Nanobody replacements against a Vibrio ANR family transcriptional regulator

Target, an ANR family transcriptional regulator from Vibrio: MARKYSAYQKYIELAEQAALLERLNEYSEASIYWAEAVVCLLDTRSANLDWAVCRAEFCQHWATRLNVKKEQTHGA

Starting nanobody binder, numbered sequentially along the chain: QWQLVESGGGLVQAGGSLRLSCTASGFPSPPLIMGWYRQTAGNEREWVALIFLLGLAKYADSVKGRFTISRDNAKNTVYLQMNSLKPEDTAVYYCTAIAPDSSGRLRRYWGQGTPVTVSS

Computed backbone of the complex, before any changes:
């Protein structure tokens, strides 16, 4: 019997990776994993989808702010 | 109240290009996600692409490298540039959005669809 990952199991793996990257302040990469989590649950009405959408937006916002800060530092 | 209005569909020869547009109006705030699905007769609706408010885009494997999604937040409009079109891309294309309603709860919204026919 072939075993396949459920959408929920795939979501959990993606979300755990994204959360680890958030803790490391790697928001650009974290947002990529949250976006994959959104795709994974896209056709559901799960609260996990809503959470992933909000986390992806949060991480994109912080990635933008950190990139501006990094550019200002390098431009010095 | 809310609307998603698609345009840009039509008939095109294989190898050609089309640009679809979808304008969102009447939402309390800009949609967090806008995107596209497509549906052929007798089949379930298939995801094509989505784009987040700040521009991160994701694509189905079948369209990667040929389709590009973009959005203009000043106009609340999403675009799907479809290049190197194949007969297999023939479908009704539906705009979709994920946005908060007036209570702040995320909801999924659908346009009416715009037909695209790719002739061989």

All structures and binding effects here are computed rather than measured, so they may be mistaken.

Trial 1. Assume K58L is introduced into the starting binder, the first baseline. Is binding predicted to drop? Result: No, it is predicted to stay about level. In CDR2, leucine keeps the lysine's packing against target A35 and E36 but loses the E36 salt bridge and the V39 contact. Binder L56 gains target S31 and I32, while binder F52 loses target V38. The salt bridge appears dispensable, and the baseline stays unchanged.

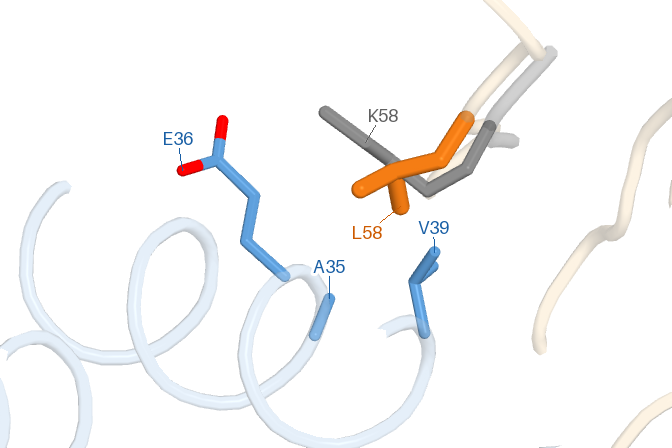
K58L beside target A35, E36 and V39, with the old side chain gray, the new one orange and target residues blue. In every panel, a dashed line is a polar contact in that particular model; the text counts only contacts that most of the models share.

Trial 2. Which direction does predicted binding move with L56Y+L106R? Result: Downward. In the baseline, CDR2's L56 rests against target A35 and Q60, and CDR3's L106 against target D50 and V53. The variant cannot be placed reliably, so its contacts are unknown. Larger, more polar side chains may fit these sites poorly, but neither replacement can be blamed alone.

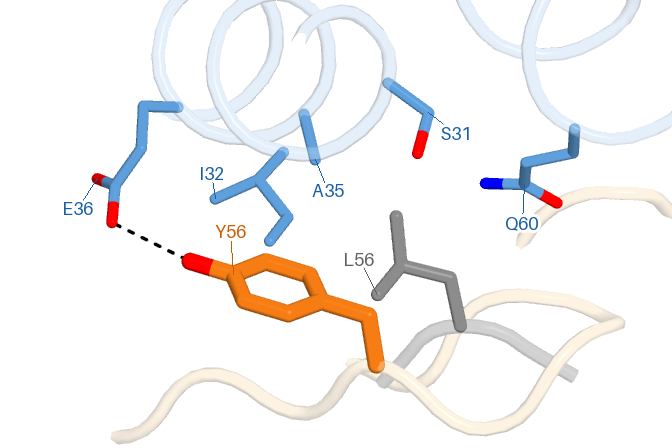
L56Y with target S31, I32, A35, E36 and Q60.

Trial 3. Might G55S+L56D make this a weaker binder? Result: Yes, a far weaker one is predicted. Within CDR2, G55 only grazes target Q60, whereas L56 lies against A35 and Q60. No dependable binding arrangement emerges for the variant. Putting a charge on a nonpolar contact could be costly, as could losing glycine's backbone freedom.

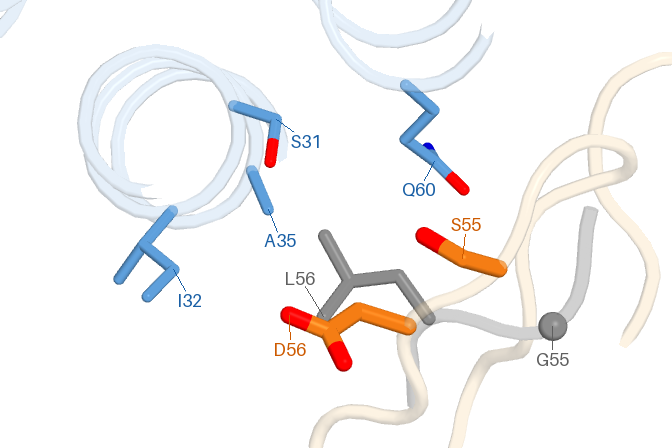
G55S+L56D laid onto the baseline's pose, near target S31, I32, A35 and Q60.

Trial 4. Briefly, what does L56I+R108S do to predicted binding? Result: It impairs it. Isoleucine moves the branch point of the side chain facing target A35 and Q60. Serine replaces the CDR3 arginine that hydrogen-bonds to the backbone of target L42. The variant's placement is too uncertain to show which change matters.

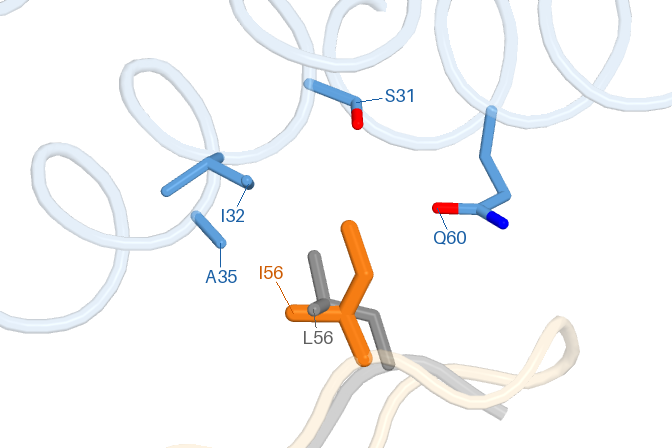
L56I with target S31, I32, A35 and Q60.

Trial 5. Suppose you are deciding whether to order the R108Y variant. Is it expected to bind better or worse than the baseline? Result: Worse; predicted binding drops. The hydrogen bond from this CDR3 position moves from the backbone of target L42 to that of D43, and the ring meets target R45. Binder L56 also gains target I32. These added contacts do not explain the decline.

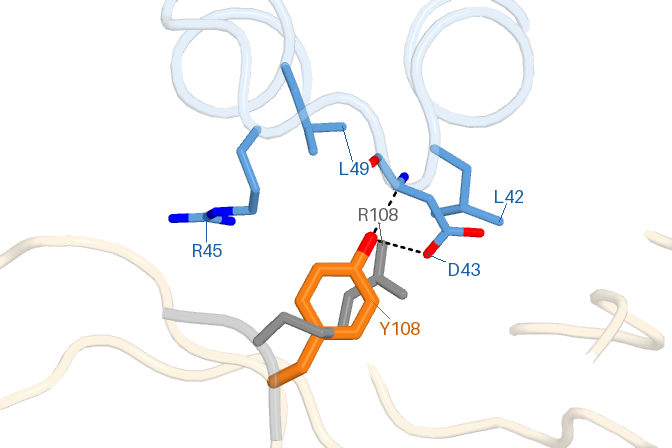
R108Y with target L42, D43, R45 and L49.

Trial 6. Would L32H+R108Q bind any differently from the baseline? Result: Yes, it is predicted to bind far more strongly. In CDR1, histidine keeps the leucine's packing against target V53 and E57 and adds a hydrogen bond to E57. In CDR3, glutamine gives up the backbone hydrogen bond and only brushes target L42. Binder L56 gains target S31. A polar ring plausibly suits the acidic E57 better than leucine does, though either replacement may contribute. Both enter the new baseline.

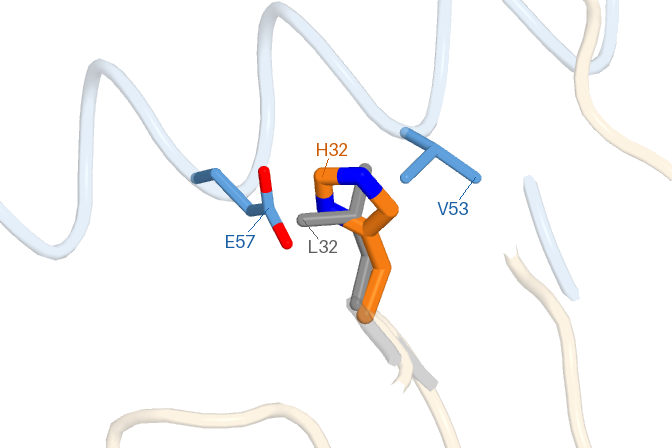
L32H with target V53 and E57.

Trial 7. Assume R105Y+Q108F is introduced. Is binding predicted to drop? Result: Yes, it is predicted to drop. CDR3 position 105 stays peripheral, with arginine skimming target A47 and D50 and tyrosine only D50. Binder F108 settles against target L42 and L49, while binder L56 loses target S31. The new hydrophobic packing apparently fails to cover the cost of the pair, which may include losing a positive charge near D50.

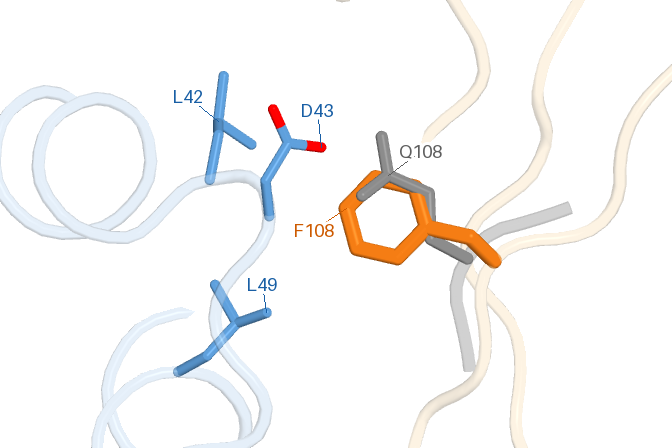
Q108F with target L42, D43 and L49.

Trial 8. Which way does modelled binding move with I33L+L106T? Result: Sharply downward. CDR1 position 33 touches target V53 with either side chain. In CDR3, L106 lies against target D50 and V53 and hydrogen-bonds to D50 through its backbone. Threonine still contacts and bonds to D50 but no longer reaches V53. That lost nonpolar contact is a plausible cause, although I33L may share responsibility.

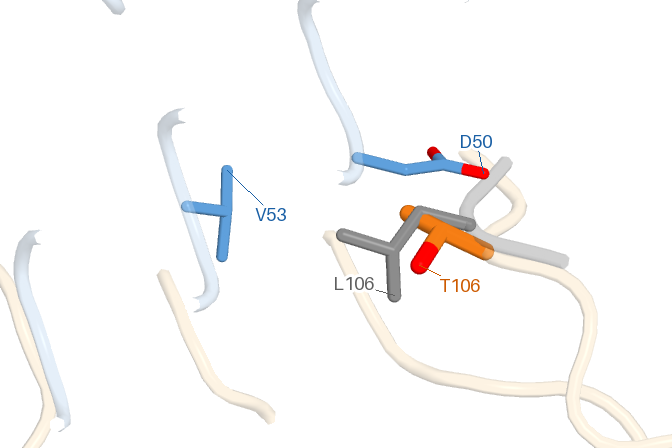
L106T with target D50 and V53.

Trial 9. Could you tell whether L50W+Q108L makes a weaker binder? Result: Yes, much weaker by prediction. CDR2's L50 sits just within reach of target V38, V39 and L42, and tryptophan presses against them. Binder L108 meets target D43, and binder R105 forms a salt bridge with target D50, but binder F52 loses target Q60. The bulky indole may unsettle its neighbours, and leucine seems a poor partner for aspartate.

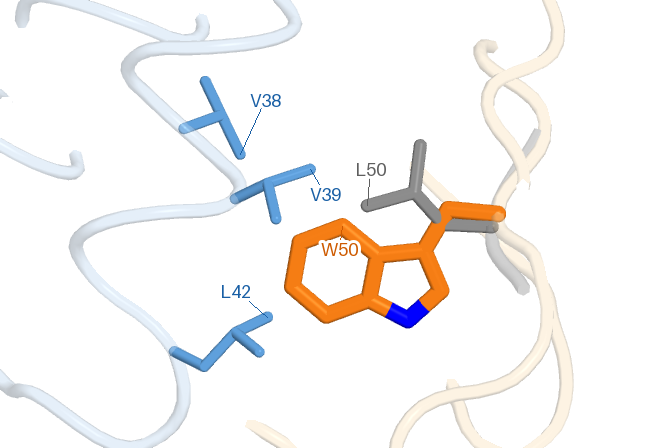
L50W with target V38, V39 and L42.

Trial 10. In short, how does L56I+L106I affect computed binding? Result: It impairs it severely. Binder position 56 keeps target S31 and Q60 but loses A35. Binder position 106 trades target V53 for C54 and loses its backbone hydrogen bond to D50. Since leucine and isoleucine are the same size, shape appears to matter at one or both sites.

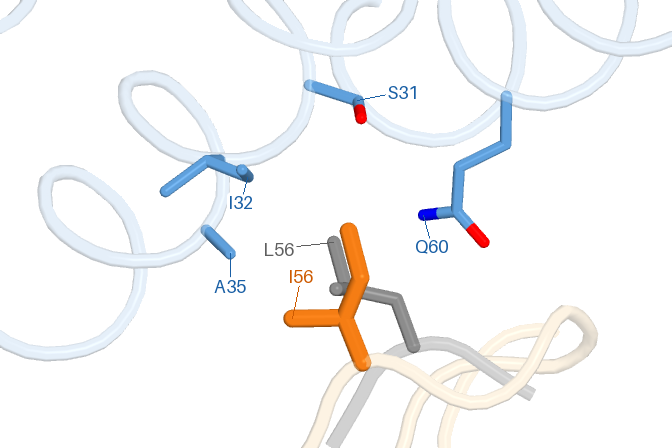
L56I beside target S31, I32, A35 and Q60.

Trial 11. If you ordered the F52N variant, should you expect better or worse binding than the baseline's? Result: Far worse; predicted binding falls steeply. The F52 ring in CDR2 spans two target helices, touching A35 and V38 on one and A56 and Q60 on the other. The variant has no trustworthy pose, but a small polar amide probably cannot fill this largely nonpolar space.

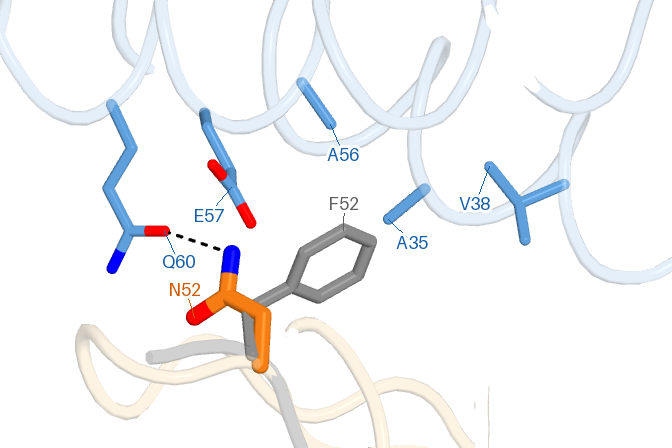
F52N with target A35, V38, A56, E57 and Q60.

Trial 12. Would F52G leave binding any different from the baseline's? Result: Yes, it is modelled as far weaker. Without the ring, the binder adopts another pose, in which G52 makes only glancing contact with target E36 and V39. Together with F52N, this suggests that phenylalanine anchors CDR2 between the helices.

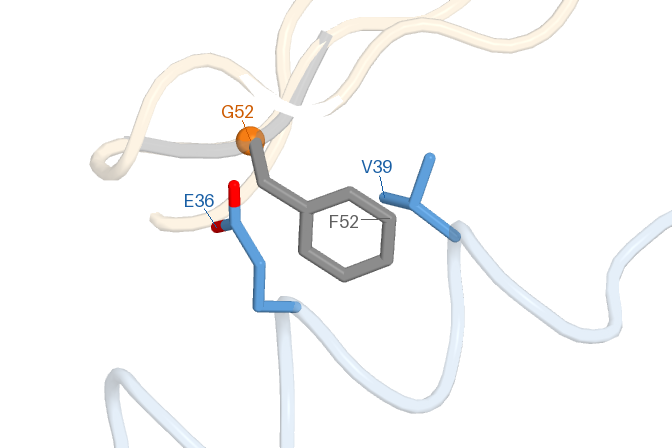
F52G near target E36 and V39, with the old binder laid onto the new pose.

Trial 13. Assume H32L+L56I is introduced. Is binding predicted to fall? Result: Yes, a large fall is predicted. Leucine at binder position 32 still touches target E57 but loses the hydrogen bond to it and the V53 contact. Binder I56 keeps target S31 and A35, while both it and binder F52 lose target Q60. This fits a useful role for histidine, but L56I also appears in other weakened variants.

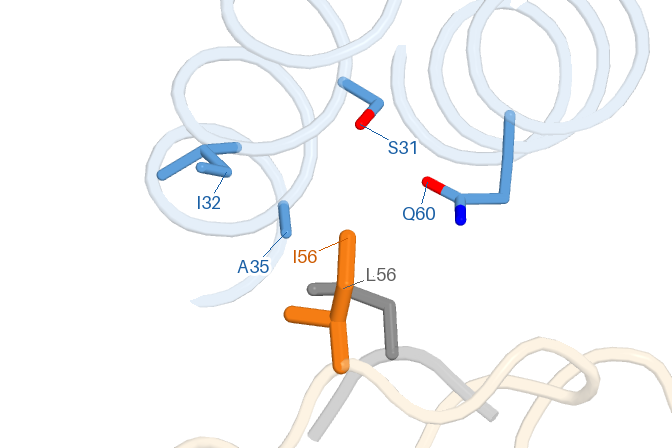
L56I near target S31, I32, A35 and Q60.

Trial 14. In which direction does F52S+L54Y move predicted binding? Result: Steeply downward. Serine removes the ring bridging the target helices, and tyrosine replaces the CDR2 leucine lying against target Q60 and H61. The new contacts cannot be modelled with confidence. Given the earlier replacements at binder position 52, losing phenylalanine could suffice, leaving the effect of L54Y unknown.

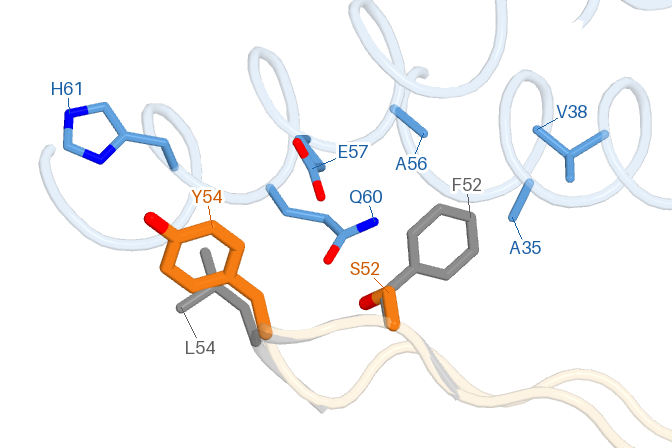
F52S+L54Y laid onto the baseline's pose, with target A35, V38, A56, E57, Q60 and H61.

Trial 15. Might L54I+L56S make the binder weaker? Result: Yes, it is predicted to be weaker. Binder I54 keeps target Q60 but loses H61, and binder S56 loses target S31 and A35 and scarcely reaches Q60. Binder W47 and F52 lose target L42 and V38, respectively. The thinner packing seems to outweigh a new salt bridge from binder R45 to target D43 and contacts from binder I98 to target L42 and L49.

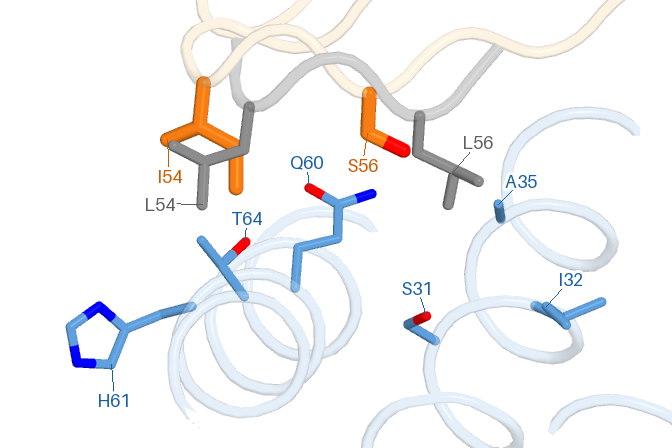
L54I+L56S with target S31, I32, A35, Q60, H61 and T64.

Trial 16. Briefly, what does K58L do to the present baseline's predicted binding? Result: It improves it. Leucine again keeps target A35 and E36 while giving up V39 and the salt bridge. This time, framework R45 forms a salt bridge with target D43, the backbone of binder L54 hydrogen-bonds to target Q60, and binder I98 meets target L42. Binder W47 loses target L42, and binder F52 loses target V38 and Q60. Because K58L is neutral in trial 1, its benefit may depend on how the interface settles with H32 and Q108 present. It joins the baseline.

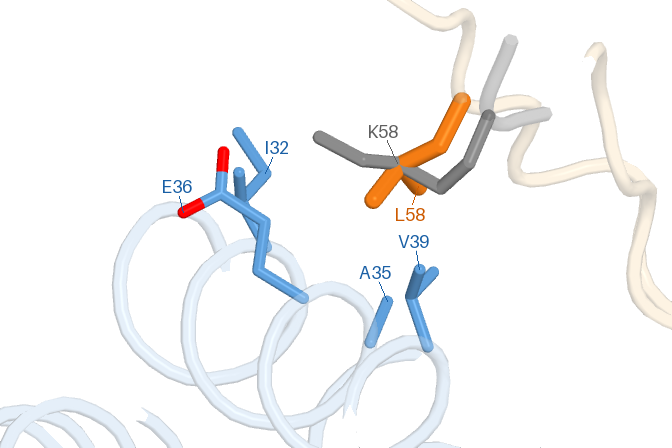
K58L with target I32, A35, E36 and V39.

Trial 17. You are considering an order for the L50W variant. Is it expected to bind better or worse than the baseline? Result: Much worse; computed binding drops sharply. Leucine touches target V39, and tryptophan extends to V38 and L42. Binder L56 gains target Q60, but binder R45 loses its salt bridge and binder L54 its backbone hydrogen bond. Here L50W alone is harmful, perhaps because its bulk wedges the surfaces apart.

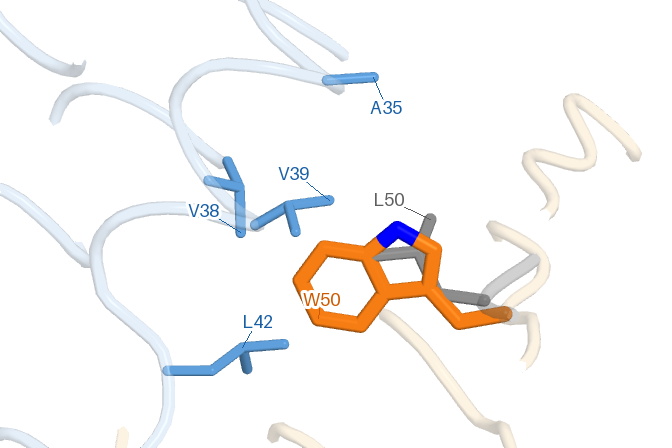
L50W with target A35, V38, V39 and L42.

Trial 18. Would Q108Y bind the target any differently from the baseline? Result: Yes, more weakly, according to the prediction. Binder Q108 now rests against target L42 and hydrogen-bonds to the D43 backbone. Tyrosine keeps both interactions and adds packing with D43 and L49. Contacts shift around binder Y37, W47 and L50, with Y37 gaining a hydrogen bond to target D43 as binder R45 loses its salt bridge. The ring may disturb its surroundings more than its packing repays.

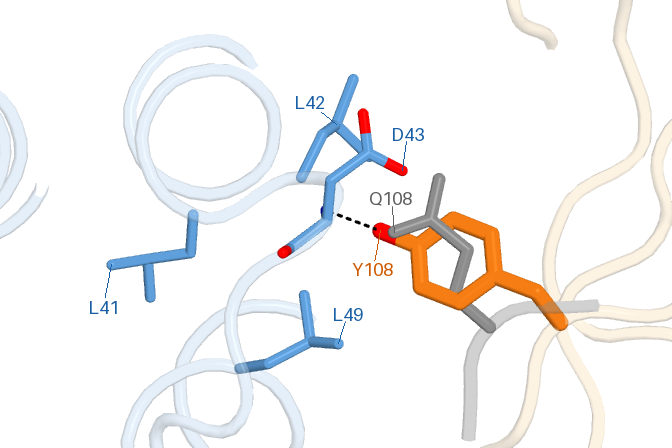
Q108Y with target L41, L42, D43 and L49.

Trial 19. Assume H32W+Q108W is introduced. Is binding predicted to drop? Result: Yes, it is predicted to drop a long way. Binder W32 touches target C54 instead of V53 and E57, and binder W108 keeps only target L42. The hydrogen bonds to target E57 and D43 disappear, along with binder R45's salt bridge. Tryptophan is probably too large to preserve the polar geometry at one or both positions.

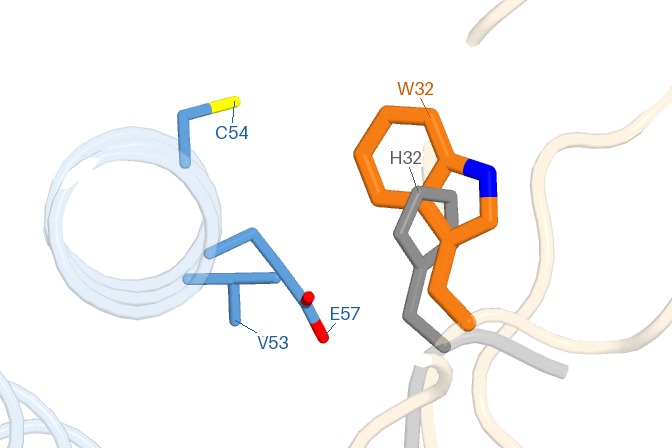
H32W with target V53, C54 and E57.

The best design carries L32H+K58L+R108Q and is predicted to bind far better than the starting nanobody: QWQLVESGGGLVQAGGSLRLSCTASGFPSPPHIMGWYRQTAGNEREWVALIFLLGLALYADSVKGRFTISRDNAKNTVYLQMNSLKPEDTAVYYCTAIAPDSSGRLRQYWGQGTPVTVSS

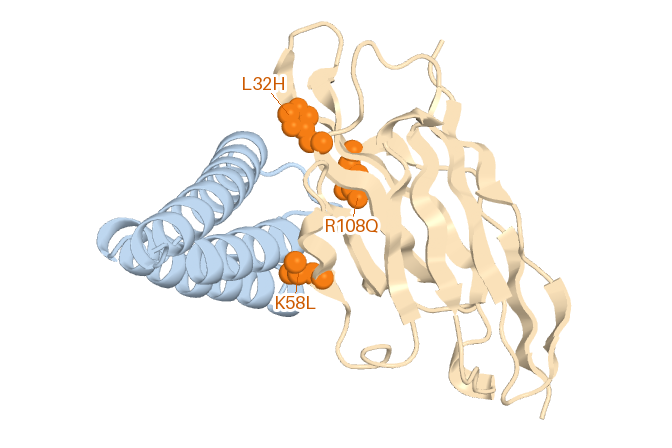
The final complex, with the target pale blue, the binder pale orange and side chains that differ from the start as orange spheres.

The predictions favor closely fitted nonpolar side chains on the target's helices, with polar partners for its E57 and D43. In CDR2, they favor phenylalanine at 52 against target A35 and A56, surrounded by leucines: 50 on target V39, 54 on Q60 and H61, 56 on S31 and I32, and 58 on A35 and E36. Binder I33 and L106 cover target V53, and the L106 backbone bonds to target D50. Histidine at binder position 32 and glutamine at 108, favored as a pair, hydrogen-bond to target E57 and the D43 backbone. Binder Y37, R45, I98 and W110 complete the contact with the target's L42 and D43 loop.

The predictions disfavor shrinking binder F52, placing tryptophan at 50 or putting an aromatic ring at 108. They also lean against replacing binder L56 or L106, even with isoleucine, although that evidence comes only from paired replacements. Extra contacts at one position are a poor guide to predicted binding unless the surrounding fit survives.